A binder for this bacterial RelE/StbE family toxin faces a mixed chemical problem. The site combines a strand, whose backbone offers hydrogen bonds, with helices where greasy side chains lie among charged lysines. A partner has to cover the grease without stranding the polar groups.

The target sequence: MEFFPEAISDLKKVEKSVALRVLNKLKWISENFSEITPESLTGKLKGLFKLRVGNWRVIYSVDRKKKVIKIYMVAHRSKIYKF

The starting 81-residue minibinder: MARISINLGGLEFRFIVDVNDPEQIRATGVLILYLYFAMAESGEDEKLNSKQLSEVIETARELGEALRKAKKKKKKKKKKK

Predicted starting complex, target first:
């Protein structure tokens, strides 16, 4: 899986326990890549997906040709309405 | 931007890092440590932990050089202001 610069910074800023939960869920999705049914985003973020981790949301995309998950950002659910 | 790659537990983790930003380089190092500890806490064998530790050490050296370069560039930009 591939972490973009904003996602790297976001994961550093959250509590360690949150970061570990996010990383474990992303690891599971990567291992089960062909079996996932991602939750789609709309509007300006059309074509992207969200992963729910407690009160946090991970914004990602799936490149099925390269079989890679691209992680763009991690945000608190209270800020996701802006996306 | 630089791509830094590490293989942990049979998964490739890639980081798109702004090598002009020391804080982002540090954040990348922290995430790699988080991944390493997550693998260790899952109860993996010592053999797997040793291989993963070697990958972490090699990646940490690469990040350390990038951090030193980024600090030099940040100081130069500060002087130009």
């Amino acid at each position: 899986m591939e972490f973009f610069p904003e996602a790297i910074s976001d994961l550093k800023k959250v509590e360690k326990s949150v970061a570990l939960r996010v990383l474990n869920k992303l690891k599971w999705i990567s291992e089960n890549f062909s079996e996932i049914t991602p939750e789609s985003l709309t509007g300006k973020l059309k074509g992207l997906f969200k992963l729910r981790v407690g009160n946090w949301r991970v914004i990602y995309s799936v490149d099925r040709k390269k079989k890679v998950i691209k992680i763009y950002m991690v945000a608190h659910r209270s800020k996701i309405y802006k996306f | 931007m630089a791509r830094i790659s590490i293989n942990l537990g049979g998964l490739e983790f890639r980081f798109i890092v702004d090598v002009n930003d020391p804080e982002q380089i540090r954040a990348t190092g922290v995430l790699i440590l988080y991944l390493y500890f997550a693998m260790a806490e899952s109860g993996e064998d010592e053999k797997l932990n040793s291989k993963q530790l070697s990958e972490v050490i090699e990646t940490a050296r690469e990040l350390g050089e990038a951090l030193r370069k980024a600090k030099k560039k940040k100081k130069k930009k500060k002087k130009k202001k």

Every structure and binding effect here is computed, not measured. Each variant changes the binder and is compared with the baseline, the best design so far.

## Variant 1

Problem: Do Leu11Met, Glu12Asp and Leu31Gln compromise binding?

Solution: Yes, predicted binding suffers badly, and no reliable pose emerges. Binder Leu31, on the first helix, rests against target Ile8 and Leu11. A polar amide plausibly suits that greasy patch poorly, though the two strand changes may contribute.

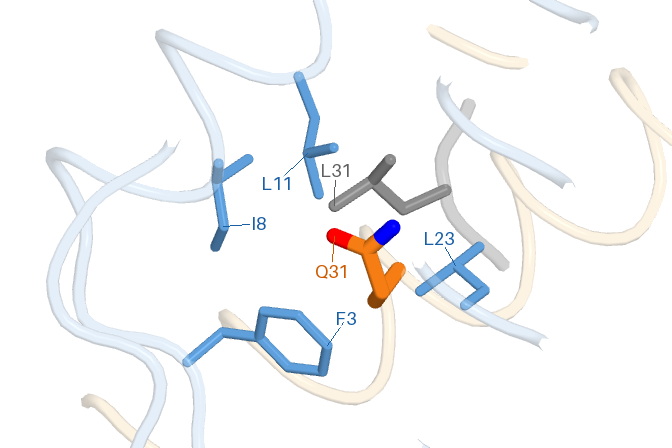
Leu31Gln near target Phe3, Ile8, Leu11 and Leu23, with the old side chain gray, the new orange and the target blue. Only one of the repeated predictions is pictured each time, with dashes for its possible hydrogen bonds; a bond that most other predictions lack is treated as absent in the text.

## Variant 2

Problem: How do Arg14Tyr, Ile16Arg and Tyr34Phe affect the bound state?

Solution: It is predicted to be destabilised. The salt bridge to target Glu2 moves from binder position 14 to 16, and the backbone hydrogen bonds survive. On the helix, Phe34 keeps target Lys16 and Ala19 but loses Leu20 and Leu23, which may explain the decline.

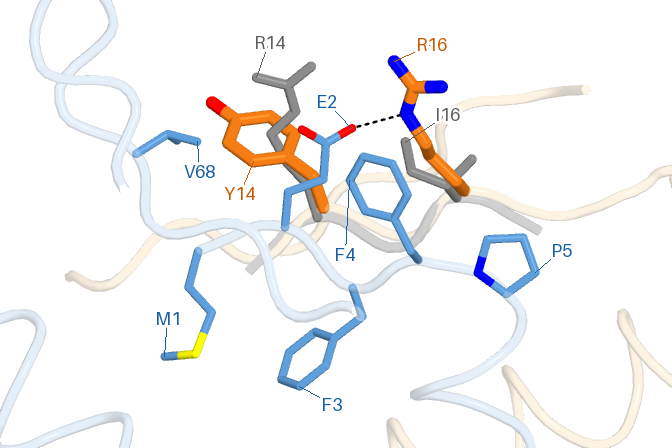
Ile16Arg and Arg14Tyr beside target Met1 through Pro5.

## Variant 3

Problem: What's the verdict on Phe15Ile, Thr28Ile and Leu35Ile?

Solution: Very unfavourable for predicted binding, with no dependable pose. In the baseline, binder Phe15 meets target Phe3 and Ile8, Thr28 grazes Ile8, and Leu35 meets Leu23. Three isoleucines, branched close to the backbone, may fit this space poorly.

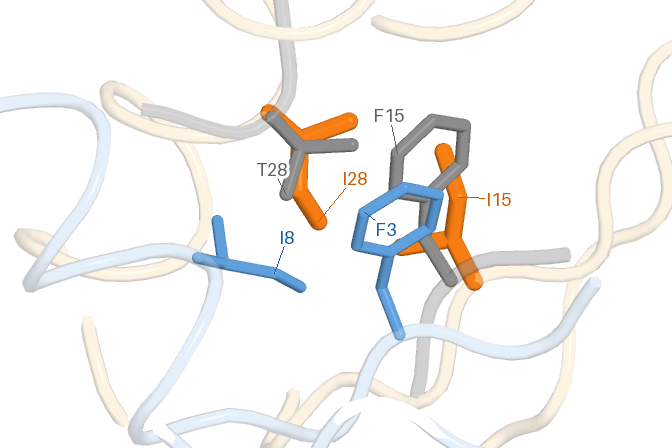
Phe15Ile and Thr28Ile with target Phe3 and Ile8.

## Variant 4

Problem: What do Arg3Lys, Arg14His and Leu35Met do to complex formation?

Solution: They are predicted to leave it about the same, so the baseline stays. His14 gives up the salt bridge to target Glu2 while Lys3, on the binder's first strand, gains one, a possible compensation. Met35 preserves the contact with target Leu23.

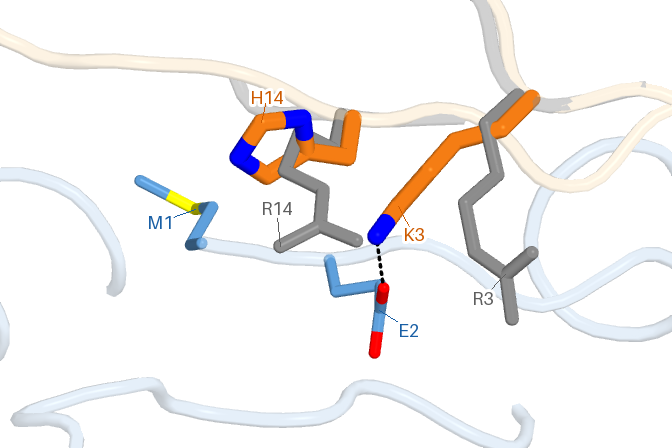
Arg14His and Arg3Lys near target Met1 and Glu2.

## Variant 5

Problem: Do Arg3Thr, Leu11Tyr and Gln24Leu bring about stronger binding?

Solution: No, predicted binding roughly matches the baseline. Leu24 trades hydrogen bonds to target Ser9 and the Pro5 backbone for packing against Ile8, perhaps an even exchange. Tyr11 keeps target Glu31 but loses Lys27, and Thr3 makes no lasting contact.

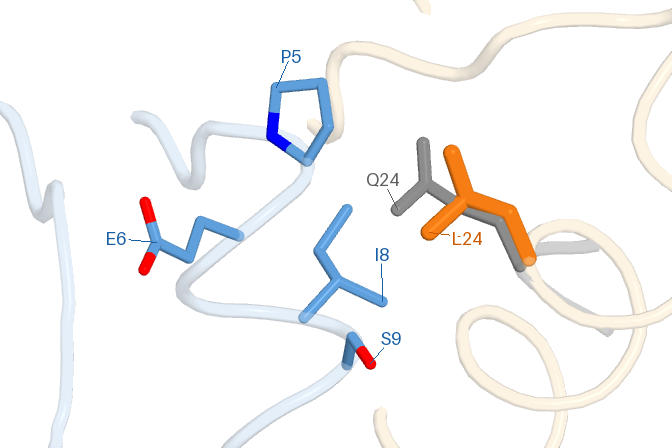
Gln24Leu with target Pro5, Glu6, Ile8 and Ser9.

## Variant 6

Problem: Would you expect Leu11Val, Arg14Glu and Phe15Tyr to help engage the target?

Solution: No, they are predicted to hinder it severely, leaving no trustworthy pose. Glu14 would face target Glu2 with a like charge, and Tyr15 would bring a hydroxyl to a nonpolar patch. Either could hurt, as could shortening binder Leu11.

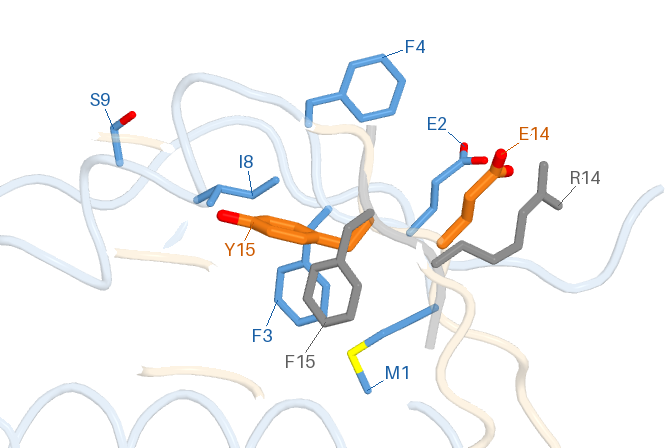
Arg14Glu and Phe15Tyr overlaid on the baseline pose, near target Glu2, Phe3 and Ile8.

## Variant 7

Problem: Do Leu11Tyr, Ile16Leu and Gln24Tyr compromise binding?

Solution: Yes, heavily in the prediction, and the pose becomes uncertain. Tyr11 is tolerated in variant 5, so suspicion falls on the others. Leucine favours strands less than binder Ile16, which covers target Glu2, Phe4 and Pro5, and Tyr24 may crowd Pro5.

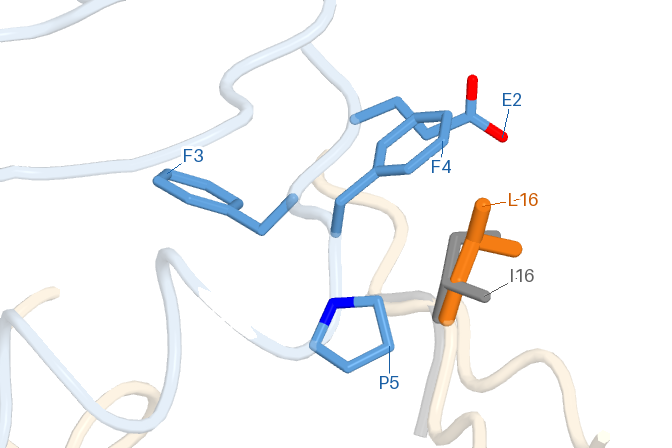
Ile16Leu beside target Glu2, Phe3, Phe4 and Pro5.

## Variant 8

Problem: How would you characterise the impact of Val30Tyr, Tyr34Leu and Ala38Val?

Solution: The bound state is predicted to be stabilised, and this becomes the baseline. Tyr30 still meets target Lys12, Leu34 keeps Lys16, Leu20 and Leu23 while releasing Ala19, and Val38 now rests on Asn24. Binder Leu31 also gains target Phe3 and Leu23, suggesting a closer fit along the whole helix.

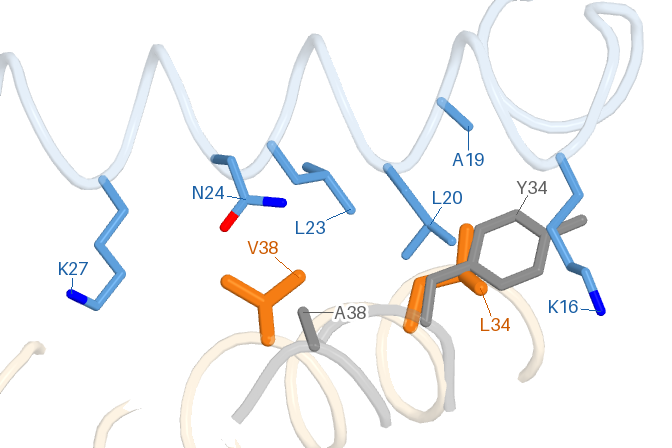
Tyr34Leu and Ala38Val with target Lys16, Leu20, Leu23 and Asn24.

## Variant 9

Problem: What's the verdict on Arg14Leu, Ala27Lys and Leu35Thr?

Solution: Unfavourable, with much weaker predicted binding and no convincing pose. Binder Ala27 nestles against target Ile8 and Lys12, where lysine could add both crowding and repulsion. Thr35 offers target Leu23 less grease, and Leu14 removes a positive charge near Glu2.

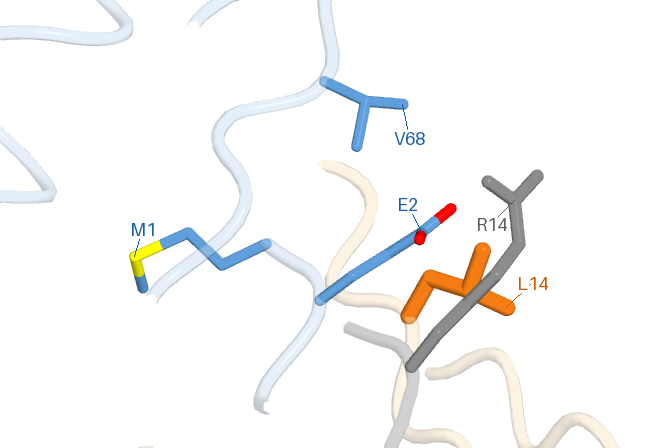
Arg14Leu near target Met1, Glu2 and Val68.

## Variant 10

Problem: How do Leu11Met, Phe37Met and Gln52Met affect complex formation?

Solution: It is predicted to be favoured, and all three carry forward. Met11 settles against target Ser30 and Glu31, which the baseline's leucine only brushes, and Met37 newly reaches target Lys16. Methionine's flexible reach may explain the gain, while Met52 stays off the interface.

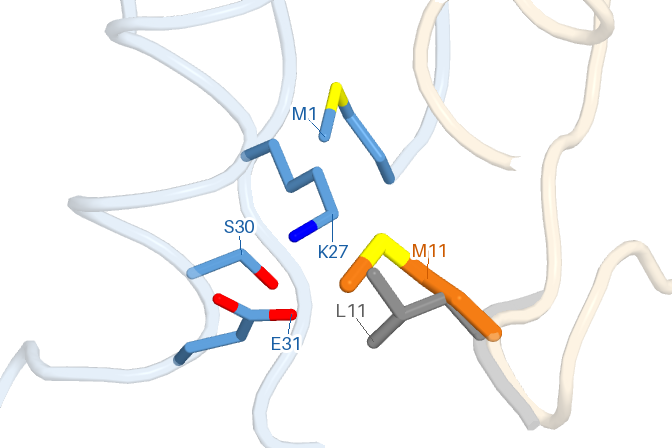
Leu11Met with target Met1, Lys27, Ser30 and Glu31.

## Variant 11

Problem: Do Glu23Asp, Leu31Val and Leu34Ile bring about stronger binding?

Solution: No, predicted binding is about level. Val31 retains target Leu11 but loses Phe3, Ile8 and Leu23. Binder positions 34 and 37 both release target Lys16, and Asp23 makes no steady contact. The contacts don't explain why this costs so little.

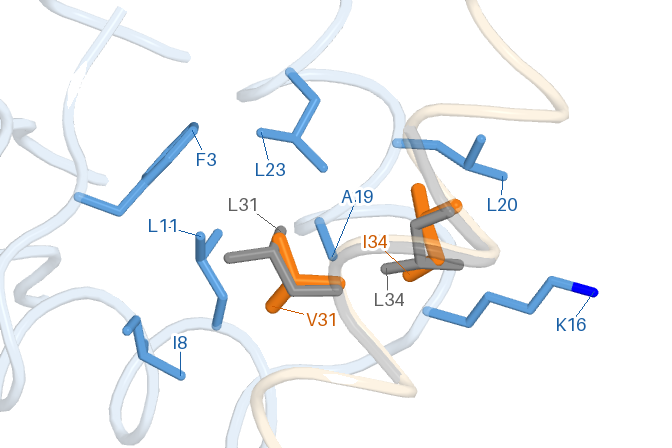
Leu34Ile and Leu31Val near target Leu11, Lys16, Leu20 and Leu23.

## Variant 12

Problem: Would you expect Leu31Val, Ala40Leu and Arg68Lys to help engage the target?

Solution: No, modelled engagement seems unaffected. Binder positions 40 and 68 lie off the interface. Val31 again keeps only target Leu11 and Met37 loses Lys16, suggesting that a smaller nonpolar residue suffices at 31.

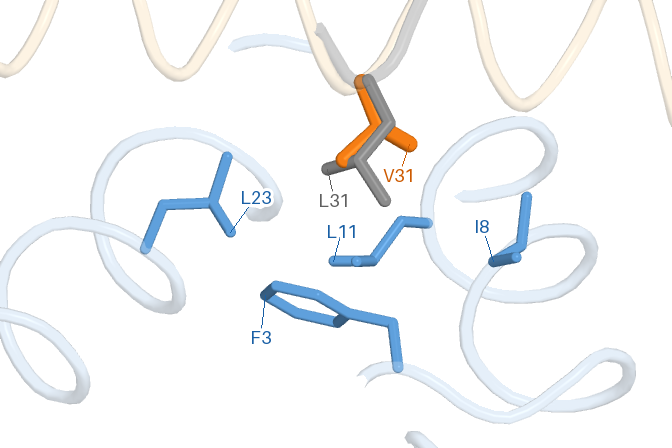
Leu31Val with target Phe3, Ile8, Leu11 and Leu23.

## Variant 13

Problem: Do Glu12Ala, Phe15Ile and Leu35Phe compromise binding?

Solution: Yes, predicted binding weakens. Ala12 keeps its backbone hydrogen bond to target Met1, and Phe35 still meets Phe3 and Leu23. Ile15, however, loses target Phe3, and neighbouring contacts reshuffle. The missing ring at 15 is a plausible cause.

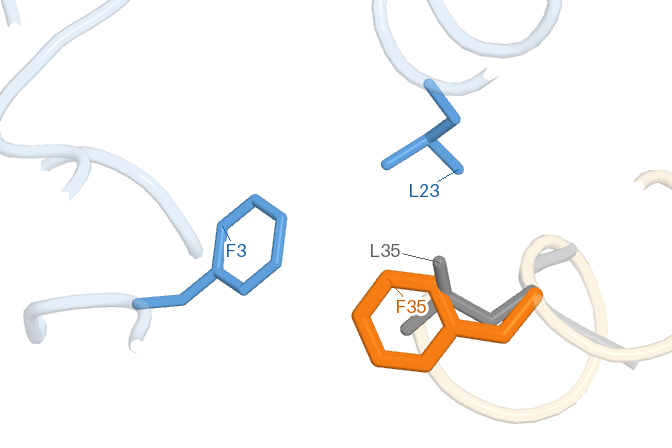
Leu35Phe beside target Phe3 and Leu23.

## Variant 14

Problem: How do Met1Ala, Glu12Gln and Phe15Glu affect the bound state?

Solution: It is predicted to be greatly destabilised, with no reliable pose. Glu15 would bury a charge against target Phe3 and Ile8, the likeliest cause. Ala1 also shortens a side chain that touches target Pro5, while position 12 bonds through its backbone.

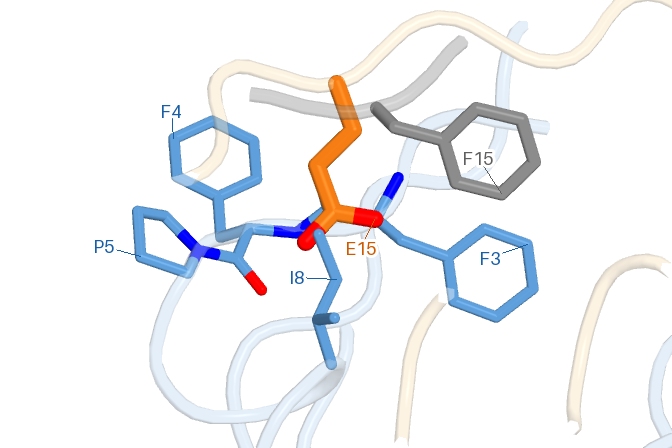
Phe15Glu overlaid on the baseline pose, near target Phe3, Phe4, Pro5 and Ile8.

## Variant 15

Problem: What's the verdict on Leu31Val, Leu53Arg and Lys78Gly?

Solution: Neutral, with predicted binding essentially unchanged. Positions 53 and 78, on the binder's second helix, make no lasting target contact. Val31 once more gets by with target Leu11 alone.

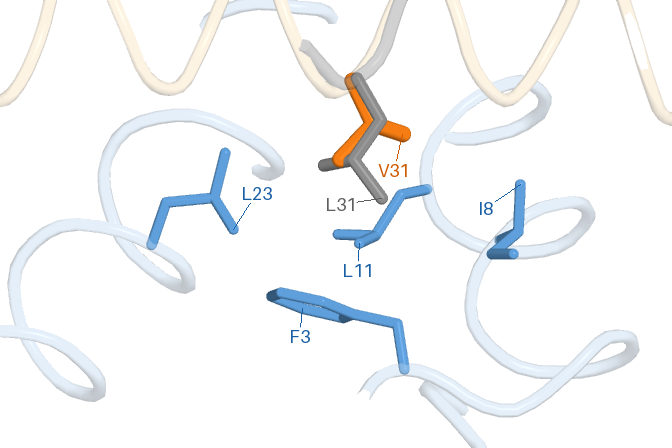
Leu31Val among target Phe3, Ile8, Leu11 and Leu23.

## Variant 16

Problem: What do Phe13Leu, Val38Ala and Ser42Lys do to complex formation?

Solution: It is predicted to be disfavoured. Leu13 still touches target Met1, but Ala38 loses Lys27 and only grazes Asn24, while Lys42 puts a like charge near Lys27. Lost packing and repulsion may both contribute.

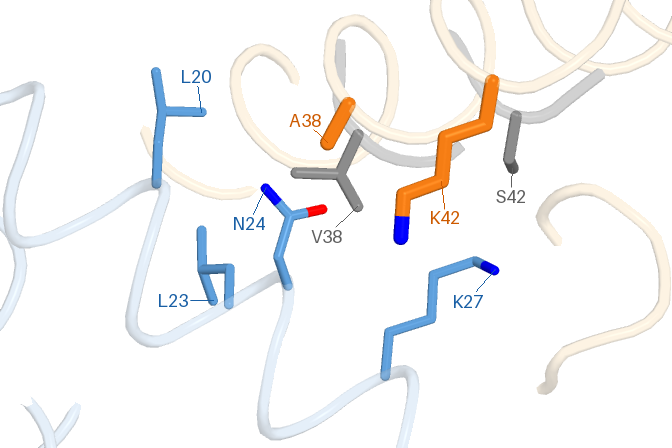
Val38Ala and Ser42Lys near target Leu20, Leu23, Asn24 and Lys27.

## Variant 17

Problem: Do Arg3Leu, Glu12Arg and Glu23Ala bring about stronger binding?

Solution: No, predicted binding stays near the baseline. Leu3 drops the baseline's salt bridge to target Glu2, which therefore seems dispensable. Arg12 keeps the backbone bond to target Met1 despite the reversed charge, and Ala23 remains off the interface.

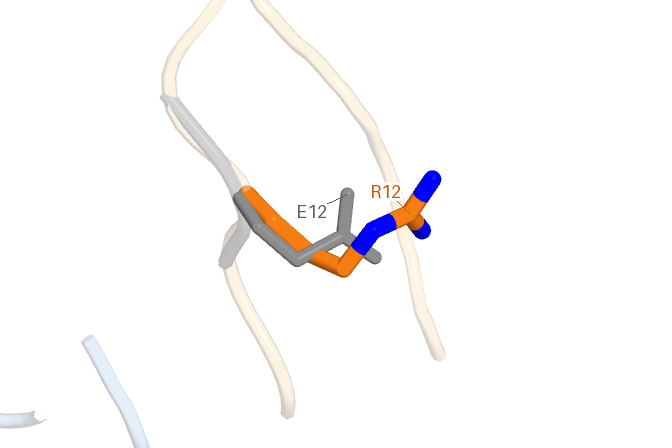
Glu12Arg, with no target residue close enough to draw.

## What the target wants

The best design is variant 10: MARISINLGGMEFRFIVDVNDPEQIRATGYLILLLYMVMAESGEDEKLNSKMLSEVIETARELGEALRKAKKKKKKKKKKK

It carries Leu11Met, Val30Tyr, Tyr34Leu, Phe37Met, Ala38Val and Gln52Met. Its modelled interface is confident, and its predicted binding is far better than the start's.

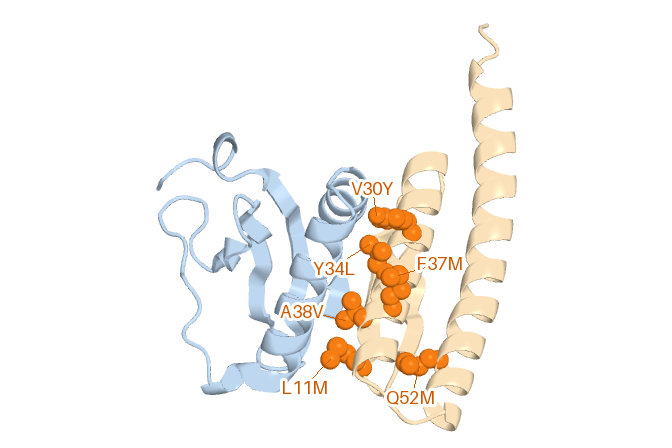
The final complex, with the target pale blue, the binder pale orange and changed side chains as orange spheres.

The predictions favour a strand and a helix working together. Binder positions 12, 14 and 16 form backbone hydrogen bonds with target Met1 and Phe3, and the side chain at 12 can vary. Ile16 covers the target's Phe4 and Pro5, and Met11 reaches its Ser30 and Glu31. Phe15 looks especially worth keeping: every variant replacing it fares worse, though always alongside other changes.

Along the binder's helix, the predictions favour small Ala27 and nonpolar packing from leucine or valine at 31, leucine or isoleucine at 34, leucine or methionine at 35, Met37 and Val38. Tyr30 lies against target Lys12, and position 24 accepts glutamine or leucine.

With the caveat that no change is tested alone, they argue against polar side chains at binder positions 15, 31 and 35, an acid facing target Glu2, and lysines crowding target Lys12 or Lys27.